# A Helical Minibinder Against a Bacterial DUF86 Protein

The starting design was a 71-residue minibinder that rested its first and fourth helices against a largely helical surface of a bacterial DUF86 domain-containing protein. All structures and binding outcomes described here were computed, and none was measured.

Target sequence: MNSGDLQRIMHILTYCRDIESFIKRFGMDYQAFIMDRAYFNAVSMCILQIGELANGLSVEFREETKEQMQWDLIRGMRNWLAHAYTEMDENVIWETATNSIPVLLHFCKKVIAQVTNDKGL

Starting binder sequence: NPSPSAGAFFELVNLVHDYRSGKISFEELKSEVYEVFKRNGVEEAHAEAIEALANGDIQEFFRIFREALEA

Folding the sequences together gives this model.
């Protein structure tokens, strides 16, 4: 994994933690999520940024980790904005934030821990 | 995949998105969801989960999957 990949994984982790923090702040409640534009937009922006960061990961890193993380699916999230007014789906964003993102958060932490151990850091 | 749920939630949210955006048919969704459920050992929950999707109840669909994984 090159240093650019590590930087992107660290940024993905930050956005995953931001989503976790927004859910804690605003509440684990779907009605609150769709009724509060600040909540919806904050979570949605994090998800889109994660998609962009995943697109920036090297082909080598994505191939090396493809059995643990389906990067093509995560990269696809960056395109959800292109269809926002006709295909924006509060349910899809909510389920991504509450079910999918915790898995990605855990994966990013494991990658960073492995790199730190390998380098003696 | 050592965790059955590691990629499954990303697969399911993407399938639901593709269906709701018109990219795939309901029959394609039903078939693809079955394969995700089967790979995760919860194919017995598929019929109930698809009924939830047919009713437009996305949250119920994901609840059924989560609870099946936990059983």
């Amino acid at each position: 994994m090159n240093s650019g990949d590590l930087q992107r994984i660290m940024h993905i982790l930050t956005y995953c933690r931001d989503i976790e923090s927004f859910i804690k702040r605003f509440g684990m409640d779907y009605q609150a999520f769709i009724m509060d534009r600040a909540y919806f937009n904050a979570v949605s922006m994090c998800i889109l940024q994660i998609g962009e960061l995943a697109n920036g990961l090297s082909v080598e890193f994505r191939e090396e980790t493809k059995e643990q993380m389906q990067w093509d699916l995560i990269r696809g999230m960056r395109n959800w904005l292109a269809h926002a007014y006709t295909e924006m789906d509060e349910n899809v964003i909510w389920e991504t934030a509450t079910n999918s993102i915790p898995v990605l958060l855990h994966f990013c932490k494991k990658v960073i821990a492995q790199v730190t151990n390998d380098k003696g850091l | 995949n050592p965790s059955p749920s590691a990629g499954a939630f990303f697969e399911l949210v993407n399938l639901v998105h593709d269906y709701r955006s018109g990219k795939i048919s309901f029959e394609e969704l039903k078939s693809e969801v079955y394969e995700v459920f089967k790979r995760n050992g919860v194919e017995e929950a598929h019929a109930e989960a698809i009924e939830a999707l047919a009713n437009g109840d996305i949250q119920e669909f994901f609840r059924i999957f989560r609870e099946a994984l936990e059983a």

On binder helix 1, F10 lay among target M69, L73, I74, M77, S100 and L104, a mostly hydrophobic group, with F9 and E11 on either side. The helix continued across the target through V13, N14 and H17 to R20, which formed a salt bridge with target D89. Helix 4 contributed I58, Q59, F62 and R66.

Each binder mutant was built from, and compared with, the best design up to that point, called the reference. Mutations were carried forward only when the mutant improved on it.

## The middle of helix 1 and the face of helix 4

The first mutant, V13Q/I58N, replaced a valine lying against target E95 and an isoleucine against target N91. When the pair was introduced, the predicted complex was far weaker. No reliable binding geometry emerged. Exchanging two nonpolar side chains for amides may have raised the cost of shedding water, but their effects could not be separated.

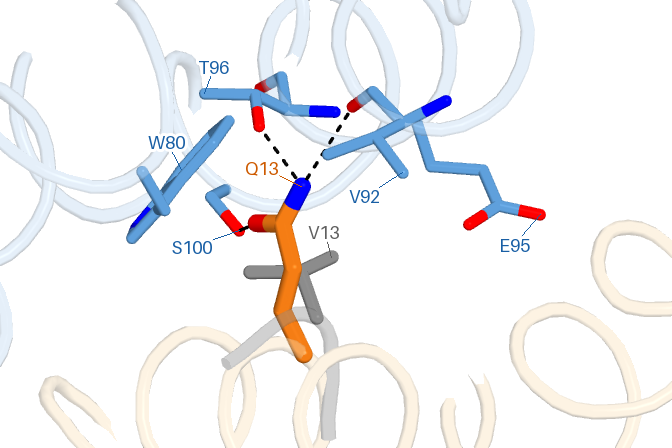
Binder mutation V13Q, with the old side chain in gray, the new one in orange, and target W80, V92, E95, T96 and S100 in blue. These views use one predicted model apiece and draw its polar contacts as dashes; a bond that most other predictions lack is treated as absent in the text.

Q59L changed the glutamine that rested on target Y30. In this binder, the mutation greatly reduced predicted binding. The mutant could not be placed with confidence. Leucine is similar in size to glutamine, which suggested that the polar amide mattered here, although no hydrogen bond from it had been seen.

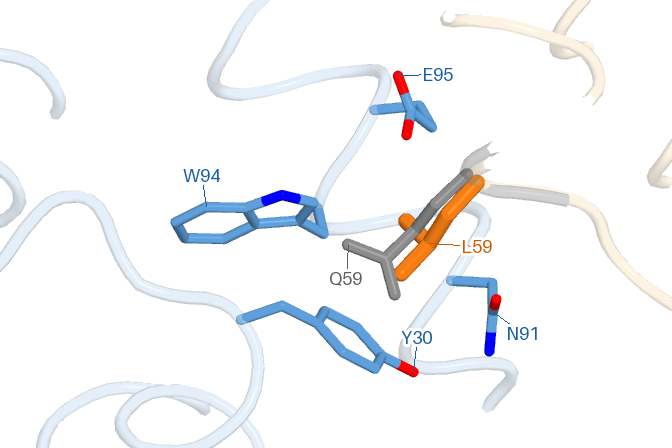
Binder mutation Q59L beside target Y30, N91, W94 and E95.

N14H/I58V altered an asparagine touching target L73 and the isoleucine on target N91. The sequence containing both was predicted to bind more tightly, and it became the reference. Binder H14 kept the contact with target L73, hydrogen-bonded to its backbone and reached target G76 and W80, while V58 still met target N91. An imidazole offers both a flat packing surface and hydrogen-bonding nitrogens, a plausible fit here, though neither mutation was tested alone.

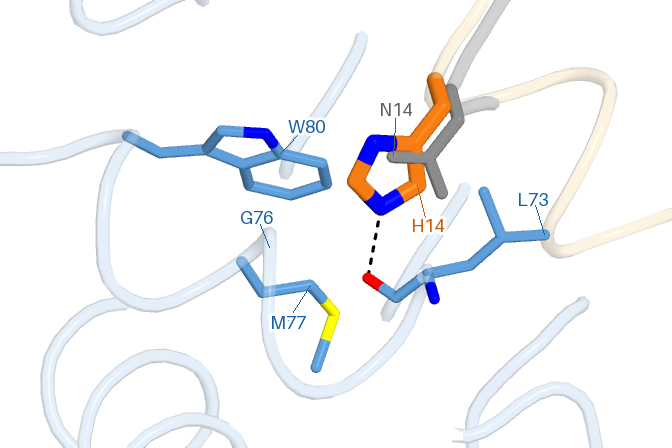
Binder mutation N14H with target L73, G76, M77 and W80.

V13A/R66E shortened the valine, which now touched target W80, E95 and T96, and reversed the charge of an arginine hydrogen-bonded to target N99. With these mutations, the modelled complex was much weaker. Its geometry was uncertain. Alanine may have left a gap, and glutamate, which cannot donate a hydrogen bond as arginine does, may also have been repelled by target E95.

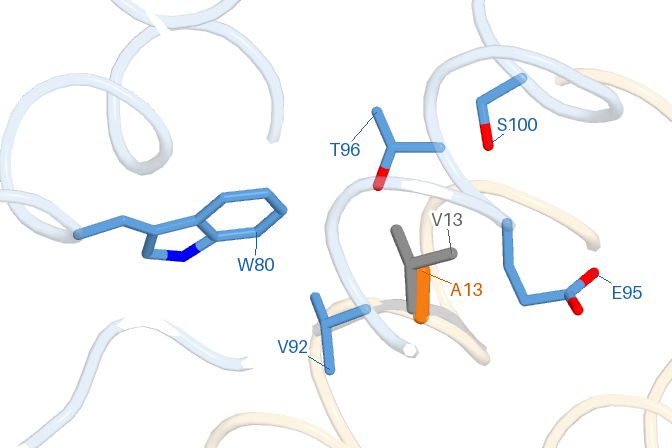
Binder mutation V13A, laid onto the reference pose, near target W80, V92, E95, T96 and S100.

E11D/R66I changed the same arginine along with a glutamate lying against target Q70 and L73. In this binder, the pair sharply reduced computed binding. No dependable pose was found. A shorter reach at position 11 and the removal of a hydrogen-bond donor at 66 were both possible causes.

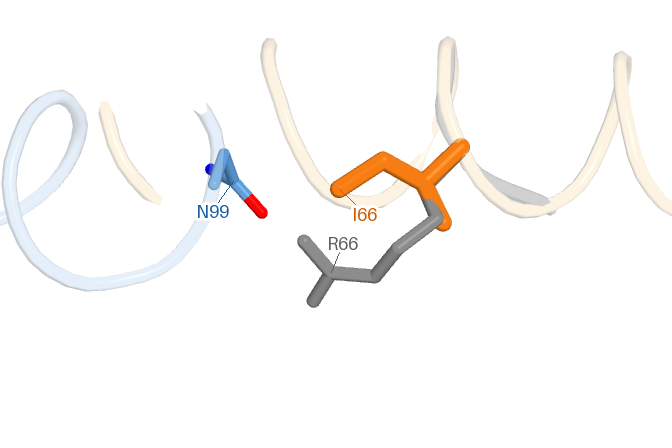
Binder mutation R66I, superimposed on the reference pose, beside target N99.

## The surface around target W80, N91 and S100

F9H/V16I replaced a phenylalanine that lay on target N99 and S100, with a backbone hydrogen bond to the latter, and a valine that only grazed target V92. The sequence containing them was predicted to bind more loosely. Binder I16 settled against target V92, but H9 retained only target N99. Binder F10 lost target L104, and R66 exchanged its hydrogen bond to target N99 for a salt bridge with target E95. The smaller, more polar ring may have seated helix 1 less well.

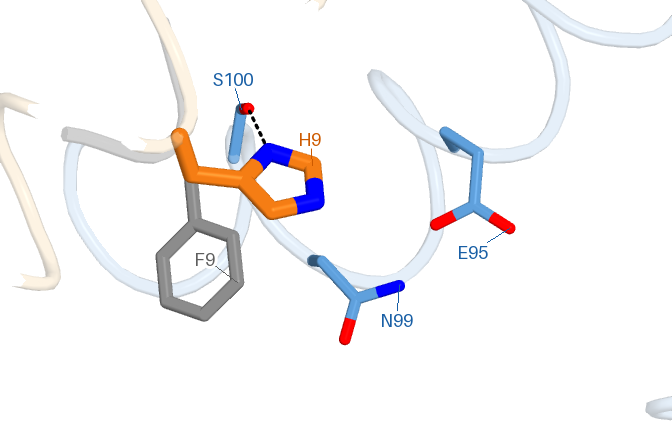
Binder mutation F9H with target E95, N99 and S100.

V13P/R66K changed the valine on target W80, E95 and T96 and the arginine bonded to target N99. When both were introduced, the predicted complex was tighter, and they joined N14H/I58V in the reference. Binder P13 touched only target W80, and K66 both hydrogen-bonded to and lay against target N99. Binder H14 gained a hydrogen bond to target W80 and V16 closed on target V92, although F10 lost target M77 and L104. Proline usually strains a helix, but its compact ring may have adjusted the local fit. The lysine could equally have contributed.

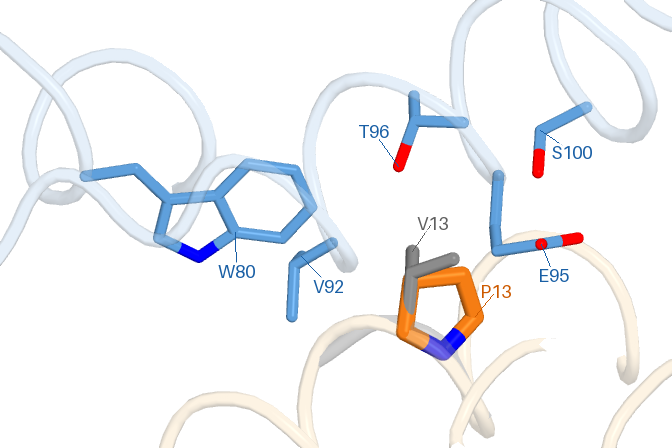
Binder mutation V13P among target W80, V92, E95, T96 and S100.

P13Q alone replaced that proline against target W80. In this binder, it greatly reduced predicted binding. The glutamine touched target W80 and T96 and hydrogen-bonded to target T96, S100 and the E95 backbone. However, binder F9 lost its backbone bond to target S100 and its contact with target V103, and F10 lost target M69. The longer side chain apparently made its new bonds at the expense of the neighboring aromatic residues.

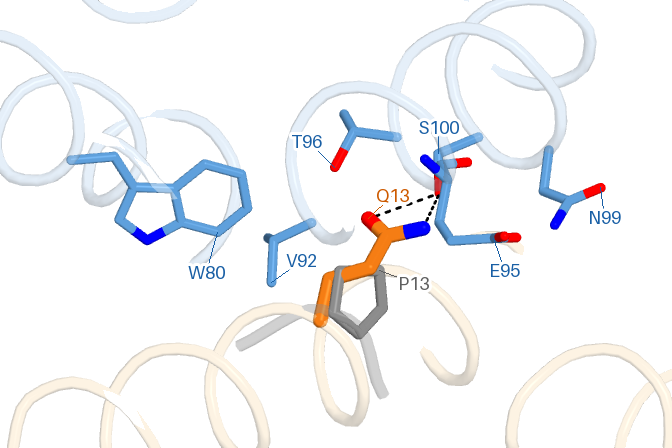
Binder mutation P13Q with target W80, E95, T96 and S100 among the surrounding residues.

V58S put a hydroxyl where valine had rested on target N91. The sequence containing it was expected to bind more loosely. The serine hydrogen-bonded to target N91, and binder K66 gained a salt bridge with target E95, but F9 lost packing against target S100 and V103, and P13 left target W80. A small nonpolar support on helix 4 may therefore have helped to position helix 1.

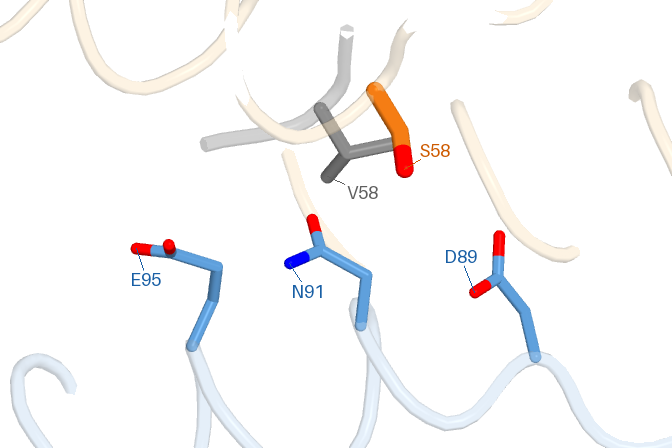
Binder mutation V58S near target D89, N91 and E95.

P13S/R20K changed the proline on target W80 and the arginine paired with target D89. When these were introduced, the computed complex was far weaker. Binder K20 preserved the salt bridge, and S13 kept target W80 while hydrogen-bonding to target T96. Binder A6 and F10 gained contacts, but F9 again lost target V103 and its backbone bond to target S100. The resemblance to P13Q suggested a cost for polarity at 13, without excluding one for R20K.

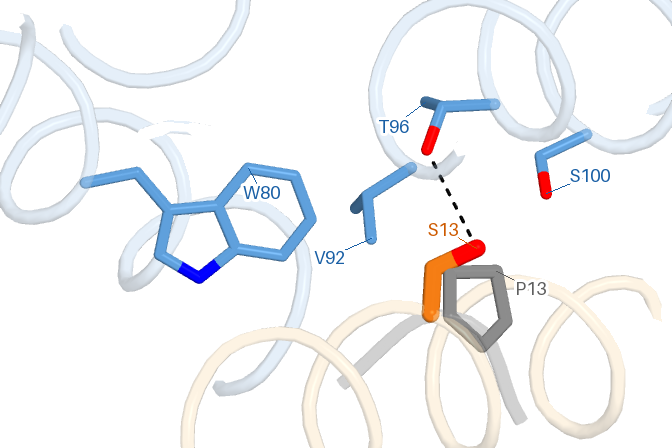
Binder mutation P13S with target W80, V92, T96 and S100.

## The flanks at target Q70, Y30 and E95

E11N shortened and neutralized the glutamate lying along target Q70 and L73. In this binder, the mutation reduced modelled binding. The asparagine touched only target L73, while binder F10 regained target L104. Reaching target Q70 probably mattered, though length and charge had changed together.

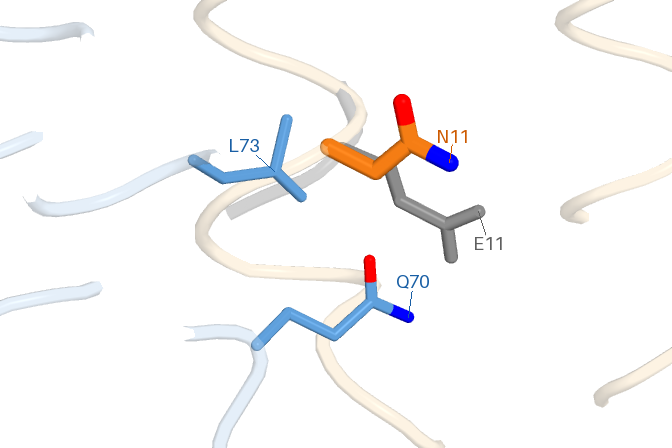
Binder mutation E11N beside target Q70 and L73.

P13V/Q59R restored valine in place of the proline on target W80 and replaced the glutamine on target Y30. The sequence containing the pair was predicted to bind more loosely. Binder V13 touched target W80 and E95, and R59 stayed on target Y30. Binder F10 regained target M77 and L104, but P2 lost target Q68 and V16 lost target V92. This partly reversed the shifts seen with V13P/R66K, consistent with a role for proline in seating the helix, although the new charge was a confounding factor.

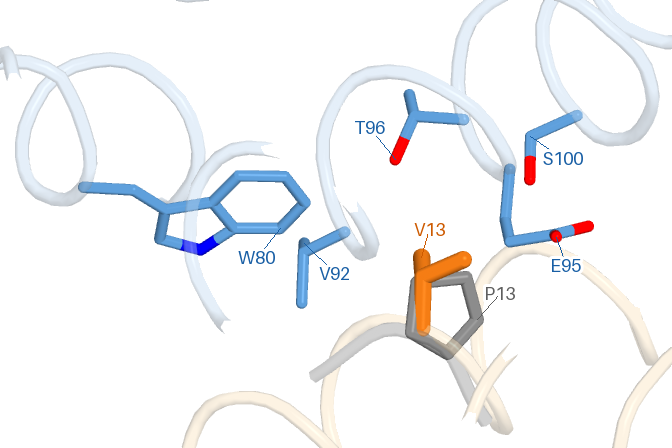
Binder mutation P13V with target W80, V92, E95, T96 and S100.

V58I/F62M enlarged the valine on target N91 and replaced the phenylalanine on target E95. When both were introduced, the predicted complex was much weaker. Each new side chain kept its partner, binder F10 regained target M77 and L104, and P13 lost target W80. These modest changes did not explain so large a decline.

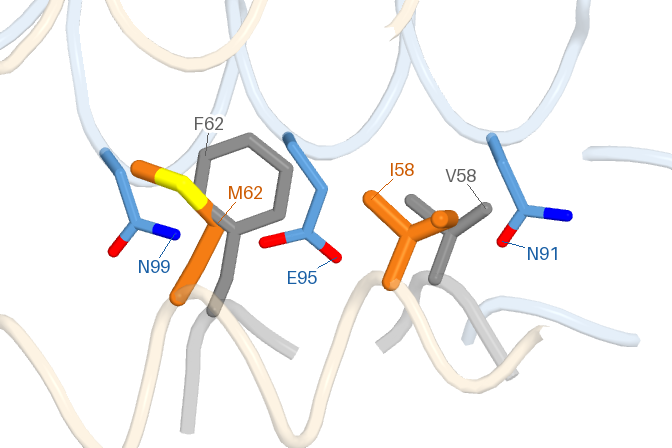
Binder mutations V58I/F62M near target N91, E95 and N99.

F62H changed only the ring lying against target E95. In this binder, it reduced computed binding. Histidine held the same contact, and binder F10 again picked up target M77 and L104, so the contacts offered no clear cause. Phenylalanine's broad nonpolar face may have covered the glutamate's methylene groups better than histidine or methionine did.

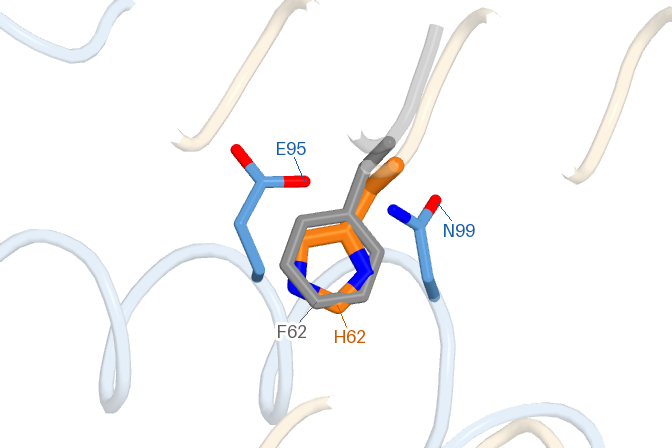
Binder mutation F62H beside target E95 and N99.

P13Q/Q59E altered the residues resting on target W80 and Y30, respectively. The sequence containing them was predicted to bind far more loosely. It had no trustworthy pose. P13Q had been very damaging alone, so little could be inferred about glutamate at 59.

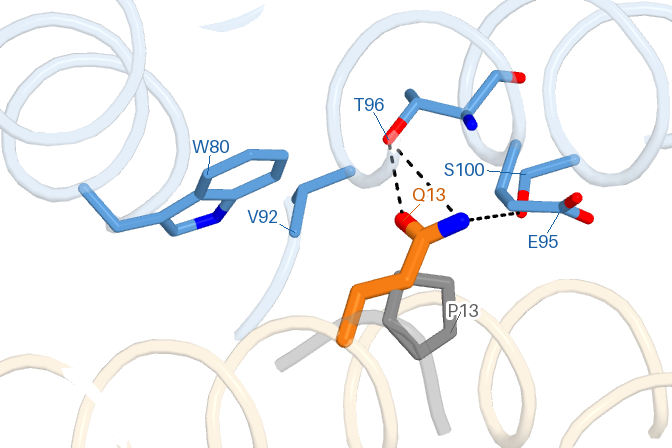
Binder mutation P13Q, from the double mutant, with target W80, V92, E95, T96 and S100.

## The patch between target L73 and V103

F10H replaced the phenylalanine surrounded by target M69, L73, I74, S100 and V103. When it was introduced, the modelled complex was far weaker. The binder could not be positioned reliably. Burying histidine's polar nitrogens among mostly hydrocarbon side chains probably cost hydrogen bonds to water and offered little in return.

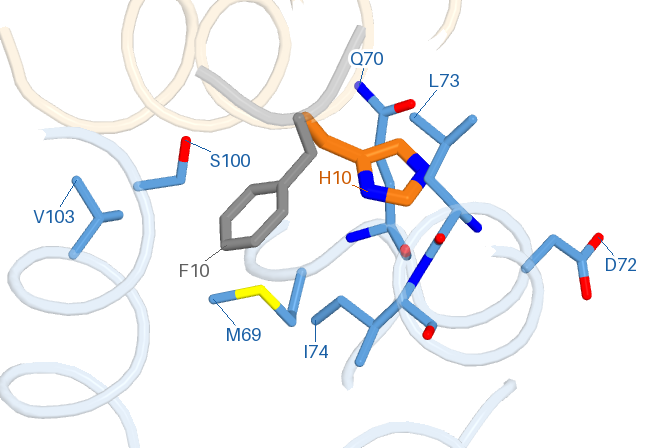
Binder mutation F10H, laid onto the reference pose, among target residues including M69, L73, I74, S100 and V103.

F9I/F10L removed that ring together with its neighbor, which lay on target N99, S100 and V103. In this binder, the pair greatly reduced predicted binding. Binder I9 kept target S100, V103 and the backbone hydrogen bond, but L10 reached only target L73. Binder P2 and P13 lost their contacts with target Q68 and W80, and K66 traded its bond to target N99 for a salt bridge with target E95. Hydrophobicity alone seemed insufficient without the size and shape of the rings.

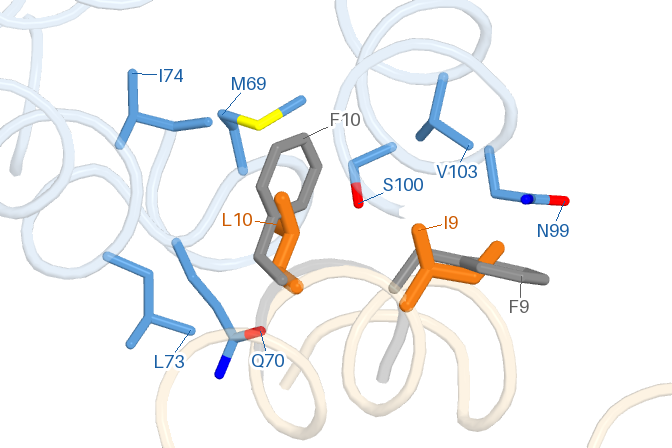
Binder mutations F9I/F10L with target M69, Q70, L73, I74, N99, S100 and V103.

F9W enlarged the ring on target N99, S100 and V103. The sequence containing it was predicted to bind more tightly, and it became the reference. Tryptophan kept the same partners and the backbone bond to target S100, while binder K66 lost its packing against target N99 but retained the hydrogen bond. No new partner accounted for the gain, though the broader indole may have covered the same surface more fully.

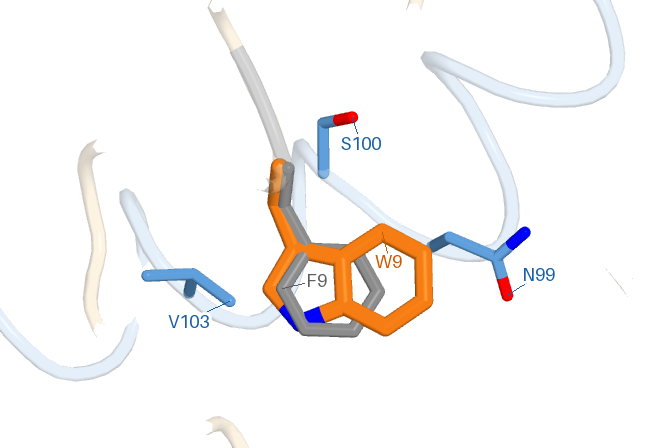
Binder mutation F9W against target N99, S100 and V103.

G7K/E11L changed a glycine that just brushed target Q70 and L73 and the glutamate that rested on both. When the two were introduced, the predicted complex was far weaker. No well-defined arrangement resulted. Lysine may have crowded a close approach allowed by glycine, and leucine lacked the reach and charge of glutamate.

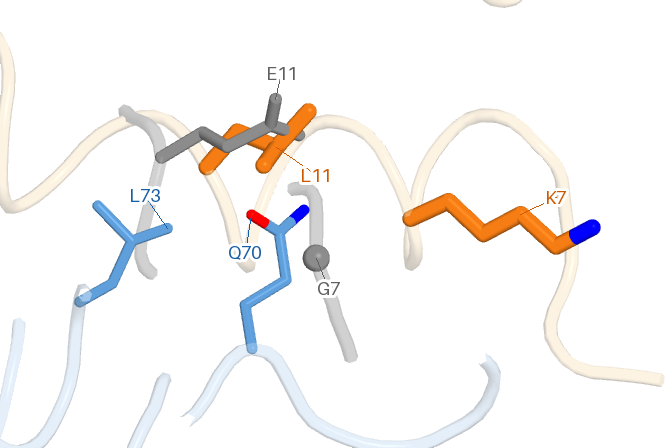
Binder mutations G7K/E11L, superimposed on the reference pose, beside target Q70 and L73.

## The interface as a whole

The best design carried F9W/V13P/N14H/I58V/R66K. It was predicted to bind far more tightly than the starting design, and its interface was modelled with confidence.

Final binder sequence: NPSPSAGAWFELPHLVHDYRSGKISFEELKSEVYEVFKRNGVEEAHAEAIEALANGDVQEFFRIFKEALEA

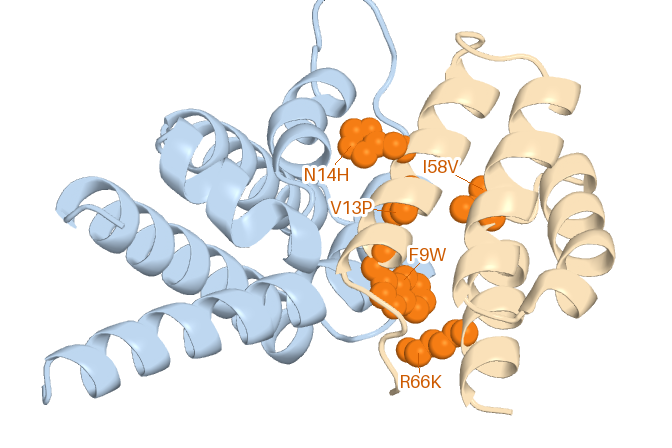
The whole final complex, with the target in pale blue, the binder in pale orange and the side chains that differ from the start as orange spheres.

The predictions favored a binder anchored by two large aromatic residues on helix 1: tryptophan at 9 over target N99, S100 and V103, and phenylalanine at 10 among target M69, L73 and I74. Further along, they favored glutamate at 11 reaching target Q70, compact proline at 13 against target W80, and histidine at 14 hydrogen-bonding to target W80 and the L73 backbone. Binder V16 and H17 on target V92, and R20 paired with target D89, completed this face, though their individual value was not established.

On helix 4, the preferred residues were a small nonpolar valine at 58 against target N91, glutamine at 59 on target Y30, phenylalanine at 62 on target E95, and lysine at 66 hydrogen-bonding to target N99. The residues at 13, 14, 58 and 66 arrived in pairs, so their separate shares of the gain remained uncertain.

The predictions disfavored histidine in place of the aromatic residues at 9, 10 and 62, polar side chains at 13 and 58, a shorter residue at 11 and leucine at 59. Extra hydrogen bonds or a salt bridge to target E95 did not rescue mutants in which binder residues 9 and 10 had lost part of their hold on the target.